# Shaping a minibinder for a PHP domain protein

The target is a polymerase/histidinol phosphatase (PHP) N-terminal domain-containing protein from Eubacteriales, possibly just one domain of it. The starting design is a helical minibinder of 94 residues.

Target sequence: MIKHLTADLHTHTDVSKHGYSTVYENIMAAKAAGLSYIGISNHGPAHEDGAPEGHFRNLRILPEIVEGIRVYRGAELNITDYNGSIDLSGDTMKDRLDYTIASFHDEVILPGTKEDHTRAYLNVAANPLVDIIGHSGTKCFTYDYERVIPEFGKYGKAVEINEATFHVRKESRENCMRIARLCAIHKVFVMVNSDAHFCKLVGVFPNALEMLEAINFPEELIVNGDGKRLETWLQRKKLQKEQGT

Starting design: MLKKRLRKIVKRILKYALKMYSGDGDEKDRKELRKLIKELIKEGEKISYDELAEILEEELEKVAYNEEERDRLRRFVKILKRRLKRHRKLRRRR

Predicted starting complex, target first:
């Protein structure tokens, strides 16, 4: 029985042009939602509404703790080709961010074939600068789940279960369930995130939690279900970036 | 004659793009789409950017059957316009 989550690492601020809240408003919403951790993860620069690289390099001015909430510096990076390229420099990702999400967006790249997406995700899986695989149940970016999800596990990635997917793209719900089942089978970490674009949505993931409960998803594989687990996982990803780059 | 040919190329490109957005596109479709885009870039240089952009918008409205397709094609046409504009800037530098 999944009771609650301690963190939300996929939130947007008004630095993304279609986000409507400040960093501080998102932090206070995390506090009101009973979270202990929040991540600020605006869109990368290849997205037309995204932030320039300078935004990500300057996130370091945020105190580590604000109003009792641990604040992580993040990015939702765009996959820009079918070789798995992403839209921030290695130095920014390694030296200025606590974590990264890599996502396909149809505003950035025309959807390809299943094999195109599969090749891109395999390369993203092997990229030590990527931590979280963003909303990969999106129908127009479908991939060979059975081939790729074990590779996410091999490289210690967390597969995102994204709440916004259940509201905006209902046809992707079945894909999300299949992905989550494969993560359970192969013991691959997942992370449940809101993808909030307004502060009142921070920490709100009822459909994602309902889906995980419906399939009896193992609680120990939910990275943000426990604060110690999240901190340990983030520390491992940091060491991996230092060794692999 | 040239604009009529460009409209045919654009119409085919947009139909392939919709097929890719739907998830029904295969490698053959992807290769054909790439070939058509290269042809559009080459042949499109023979008219102004504004004329080419107008053709893209006009054909978008003819190809889309509903609002979902129209939204998808708007996203695609934005991507294509940026690529066309970038290519023209590089050509002028030479």
């Amino acid at each position: 029985m999944i009771k609650h989550l301690t963190a939300d690492l996929h939130t947007h601020t008004d630095v993304s042009k279609h986000g409507y809240s400040t960093v501080y408003e998102n932090i206070m919403a995390a506090k009101a939602a009973g979270l202990s951790y929040i991540g600020i993860s605006n869109h990368g620069p290849a997205h037309e509404d995204g932030a320039p690289e300078g935004h990500f390099r300057n996130l370091r001015i945020l105190p580590e703790i604000v109003e009792g909430i641990r604040v992580y510096r993040g990015a939702e990076l765009n996959i820009t080709d079918y070789n798995g390229s992403i839209d921030l420099s290695g130095d920014t990702m390694k030296d200025r961010l606590d974590y990264t999400i890599a996502s396909f967006h149809d505003e950035v790249i025309l959807p390809g074939t299943k094999e195109d997406h599969t090749r891109a995700y395999l390369n993203v899986a092997a990229n030590p600068l990527v931590d979280i695989i963003g909303h990969s149940g999106t129908k127009c970016f479908t991939y060979d789940y059975e081939r790729v999800i074990p590779e996410f596990g091999k490289y210690g990635k967390a597969v995102e279960i994204n709440e916004a997917t259940f509201h905006v793209r209902k046809e992707s719900r079945e894909n999300c369930m299949r992905i989550a089942r494969l993560c359970a089978i192969h013991k691959v970490f997942v992370m449940v995130n809101s993808d909030a674009h307004f502060c009142k949505l921070v920490g709100v993931f009822p459909n994602a939690l309902e889906m995980l409960e419906a399939i009896n998803f193992p609680e120990e594989l939910i990275v943000n279900g426990d604060g110690k687990r999240l901190e340990t996982w983030l520390q491992r990803k940091k060491l991996q970036k230092e060794q692999g780059t | 004659m040239l604009k009529k040919r460009l409209r045919k190329i654009v119409k085919r490109i947009l139909k392939y793009a919709l097929k890719m957005y739907s998830g029904d596109g295969d490698e053959k479709d992807r290769k054909e789409l790439r070939k058509l885009i290269k042809e559009l870039i080459k042949e499109g240089e023979k008219i102004s950017y504004d004329e080419l952009a107008e053709i893209l918008e006009e054909e978008l409205e003819k190809v889309a059957y509903n609002e979902e397709e129209r939204d998808r094609l708007r996203r695609f046409v934005k991507i294509l316009k940026r690529r066309l504009k970038r290519h023209r800037k590089l050509r002028r530098r030479r």

All structures and binding effects described here come from computation, not experiment.

The binder sits mainly against the target loop from D106 to G112. On binder helix 1, M20 touches target L110 and G112, while Y21 rests against D106, L110 and P111. On helix 2, R30 forms a salt bridge with target D116, although like charges also lie close: binder E27 near D116, and R30 near target R119. On helix 4, R75 and K78 pair with target D106 and E48, F76 touches L110, and I79 meets E107 and I109.

## 1. M20Y+Y21N+E27H

The mutant M20Y+Y21N+E27H ranks worse than the start. Its placement on the target is uncertain, so new contacts cannot be read. Replacing two residues that touch the loop may outweigh removing an acid near target D116, but no single substitution can be blamed.

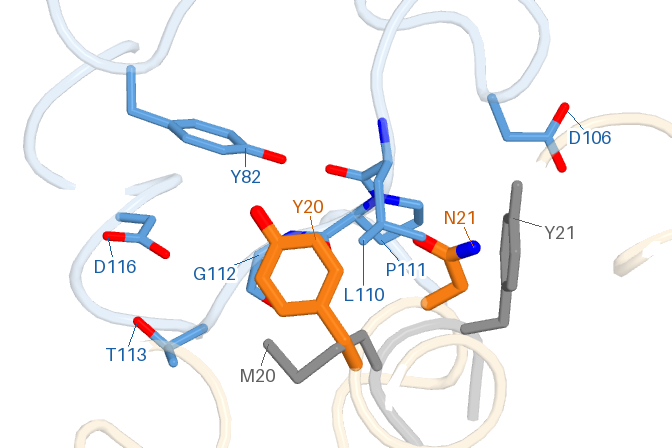
M20Y and Y21N are laid onto the earlier pose near target L110, P111 and G112, with old side chains gray, new ones orange and target residues blue. These views use one predicted model apiece and draw its polar contacts as dashes; the text follows the consensus of the predictions, so the two can differ.

## 2. I79L

With I79L, predicted affinity rises. Leucine keeps the helix 4 contacts with target E107 and I109 and also reaches V108. It is the same size as isoleucine but branches farther from the backbone, which probably suits this largely nonpolar stretch. This mutant becomes the working design.

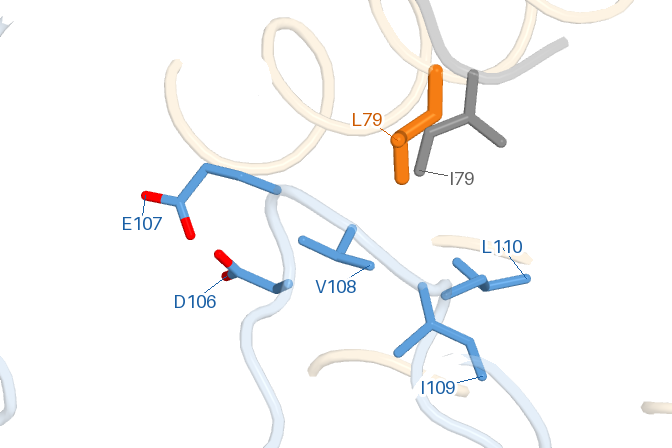
I79L is shown beside target E107, V108 and I109.

## 3. K78R

K78R leaves the ranking about level. Either side chain forms a salt bridge with target E48, suggesting that charge matters more than shape here. Elsewhere, binder R30 gains contact with target Y82 and R75 pairs with E107, without clear benefit. The working design keeps lysine.

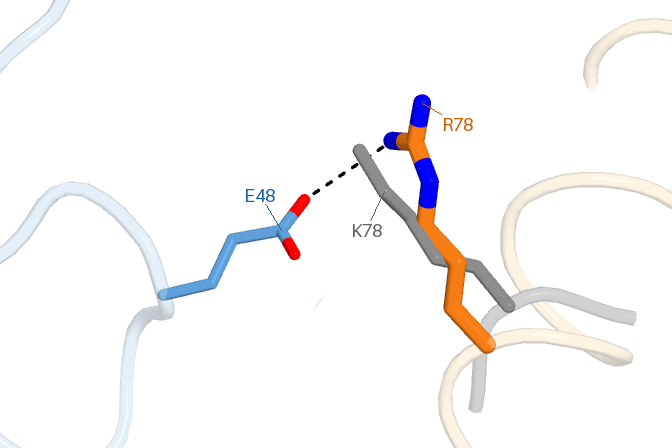
K78R is shown with target E48.

## 4. V10A

Predicted affinity falls with V10A, which is set aside. Neither residue at this helix 1 position has steady target contact, and binder R75 even gains a salt bridge to target E107. The contacts do not explain the loss, though alanine might weaken the binder's internal packing.

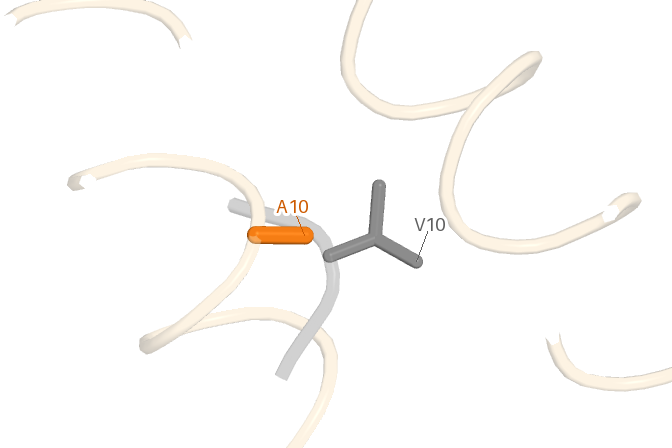
V10A is shown with no target residue close enough to draw.

## 5. I41F

I41F ranks lower and is dropped. This helix 2 position makes no lasting target contact before or after, and binder R75 again pairs with target E107. A bulky ring may fit poorly between the binder's helices, but the interface offers no explanation.

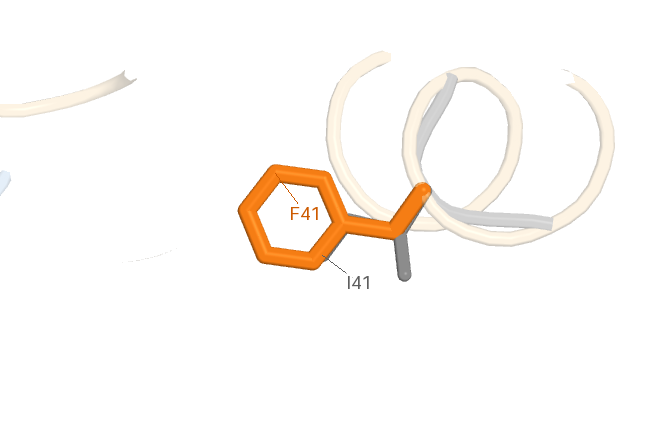
I41F is shown with the old binder laid onto the new pose and no target residue within drawing range.

## 6. R30Y

The R30Y mutant ranks worse. In the working design, arginine touches target T113 and forms a salt bridge with D116, whereas tyrosine lies against G112 and T113. Losing that charge pair is the likely cost, which the recurring bridge from binder R75 to target E107 does not offset. R30 stays.

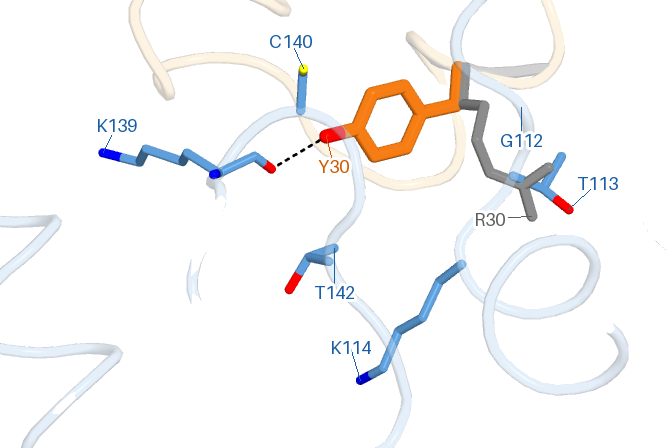
R30Y is shown near target G112 and T113, with the old binder laid onto the new pose.

## 7. Y21F

Y21F brings a large fall in predicted affinity. Tyrosine rests against target D106, L110 and P111, but the phenylalanine mutant cannot be placed reliably. Only the hydroxyl is removed, so that polar group appears important, although the contacts here show no hydrogen bond for it. Tyrosine is retained.

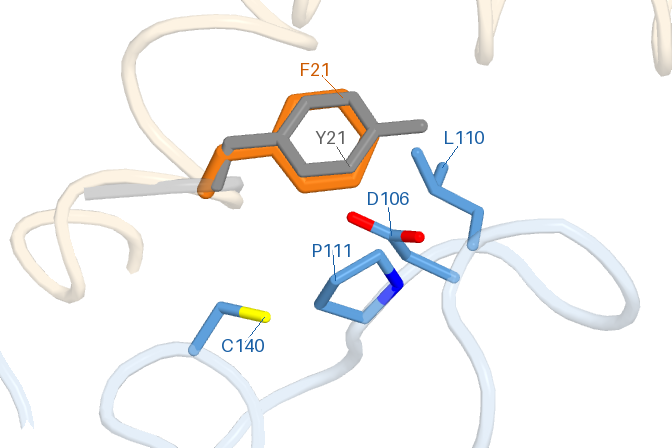
Y21F is laid onto the earlier pose beside target D106, L110, P111 and C140.

## 8. L33F

L33F ranks below the working design and is not kept. From helix 2, both leucine and phenylalanine merely graze target L110, so the extra nonpolar bulk adds no useful contact. Binder R75 gains its bridge to target E107, and the reason for the decline is unclear.

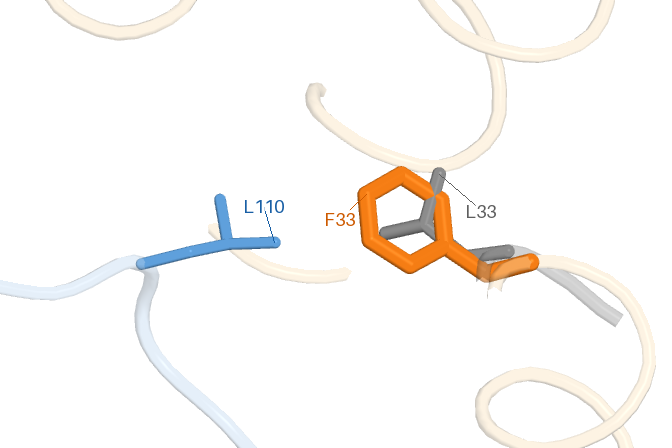
L33F is shown next to target L110.

## 9. Y21H

With Y21H, predicted affinity falls. Histidine keeps target P111 and adds C140 but loses D106 and L110. Its polar ring may explain why it fares less badly than phenylalanine, while its shorter reach may leave it inferior to tyrosine, which stays.

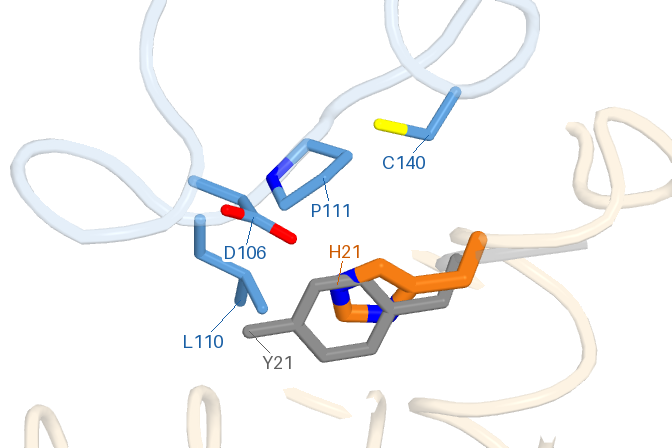
Y21H is shown among target D106, L110, P111 and C140.

## 10. Y21I

Y21I ranks far lower and is discarded. Tyrosine's contacts with target D106, L110 and P111 give way to an uncertain binding arrangement. Isoleucine has neither ring nor polar group, reinforcing the inference that nonpolar surface alone is insufficient here.

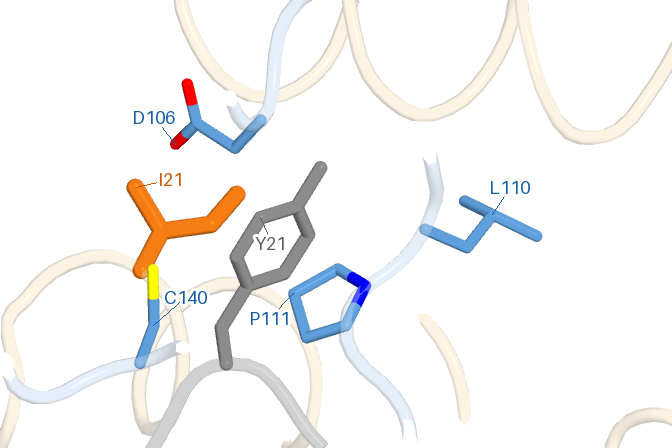
Y21I is laid onto the earlier pose near target D106, L110, P111 and C140.

## 11. R72F+F76A+K78R

Predicted affinity rises sharply with R72F+F76A+K78R, all on helix 4. R72 has no steady target contact, whereas F72 lies against target D106 and P111. A76 only brushes L110, which F76 contacts fully, and R78 preserves the E48 salt bridge. Elsewhere, binder E68 pairs with target R169, and Y21 leaves D106.

Aromatic rings often sit well against proline, and shrinking position 76 may make room for this arrangement. K78R alone was neutral, which points toward the other two substitutions without separating them. All three enter the working design.

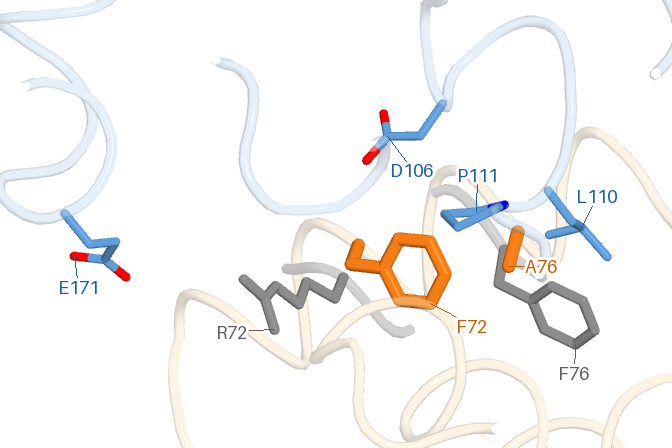
R72F and F76A are shown near target D106, L110 and P111.

## 12. M20L+R88I+R91K

M20L+R88I+R91K ranks about the same, so the working design stands. M20 now touches target P111, G112 and T113, while leucine keeps only G112. Binder positions 88 and 91 on helix 4 have no steady target contact in either form, and L79 loses target E107. The individual effects could be small or could cancel.

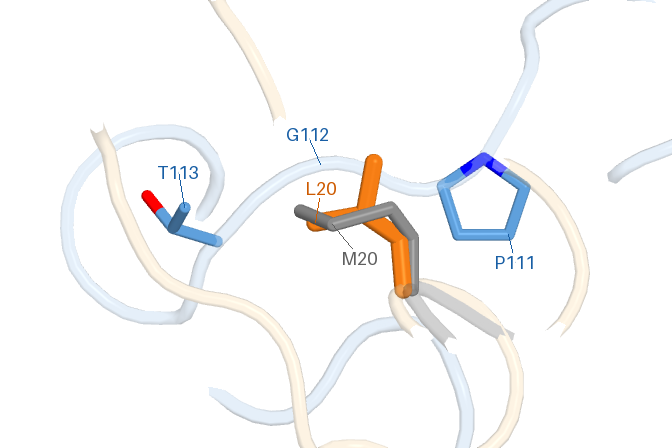
M20L is shown beside target P111, G112 and T113.

## 13. Y21R

The Y21R mutant ranks worse and is not adopted. Tyrosine now rests against target P111 and C140 and hydrogen bonds to R169. Arginine only skims P111 and C140, loses that bond, and may be repelled by R169. Taken together, the substitutions here suggest a need for both tyrosine's ring and its hydroxyl.

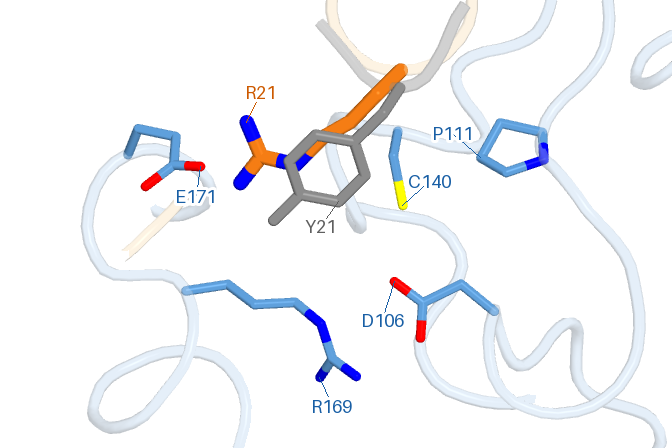
Y21R is shown near target P111, C140 and R169.

## 14. L33R

L33R raises predicted affinity. Leucine has no steady target contact in the working design, but arginine lies along target L110 and hydrogen bonds to the backbone of P111. Its long chain and polar tip seem to supply what phenylalanine could not. Although binder L79 loses target E107, the substitution is carried forward.

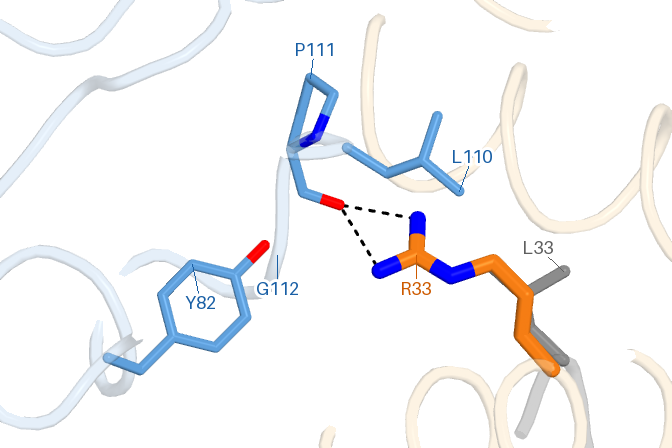
L33R is shown with target Y82, L110, P111 and G112.

## 15. M20L

M20L on its own ranks higher and is kept. Leucine retains target G112 and T113 while giving up P111. Meanwhile, binder R30 gains contact with target Y82, and R33 hydrogen bonds to it. The shorter side chain may let these arginines settle. The earlier neutral mutant containing M20L lacked R33 and carried two other substitutions, so the benefit may depend on context.

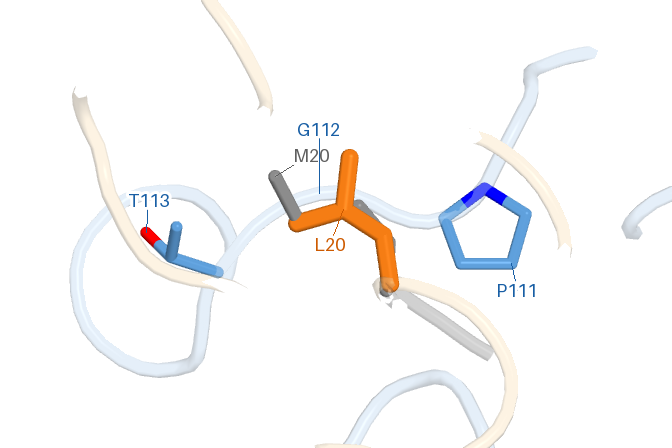
M20L is shown against target P111, G112 and T113.

## The final design and what the target favors

The best design carries M20L+L33R+R72F+F76A+K78R+I79L. It ranks far better than the start, and its interface is predicted with confidence.

Final design: MLKKRLRKIVKRILKYALKLYSGDGDEKDRKERRKLIKELIKEGEKISYDELAEILEEELEKVAYNEEERDFLRRAVRLLKRRLKRHRKLRRRR

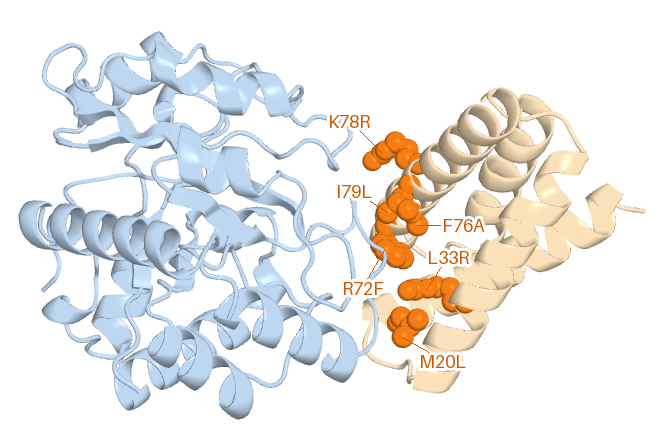
The final complex shows the target in pale blue, the binder in pale orange and the side chains that differ from the start as orange spheres.

The predictions favor close cover of the target loop from D106 to T113. On the binder, that means tyrosine at 21 against P111 and C140, leucine at 20 against G112 and T113, and leucine at 79 against V108 and I109. Phenylalanine at 72, meeting D106 and P111, is favored in combination with alanine at 76.

Around these, the predictions favor positive side chains. Binder R30 pairs with target D116, R75 with D106, and either lysine or arginine at 78 with E48. Binder R82 also pairs with E48 and hydrogen bonds to the E107 backbone, though neither it nor R75 is tested by substitution. Binder R33 hydrogen bonds to target Y82 and the P111 backbone.

The predictions argue against replacing binder Y21, especially with a purely nonpolar residue, and against tyrosine at 30 or phenylalanine at 33. They also disfavor V10A and I41F, a reminder that positions away from the interface can still matter.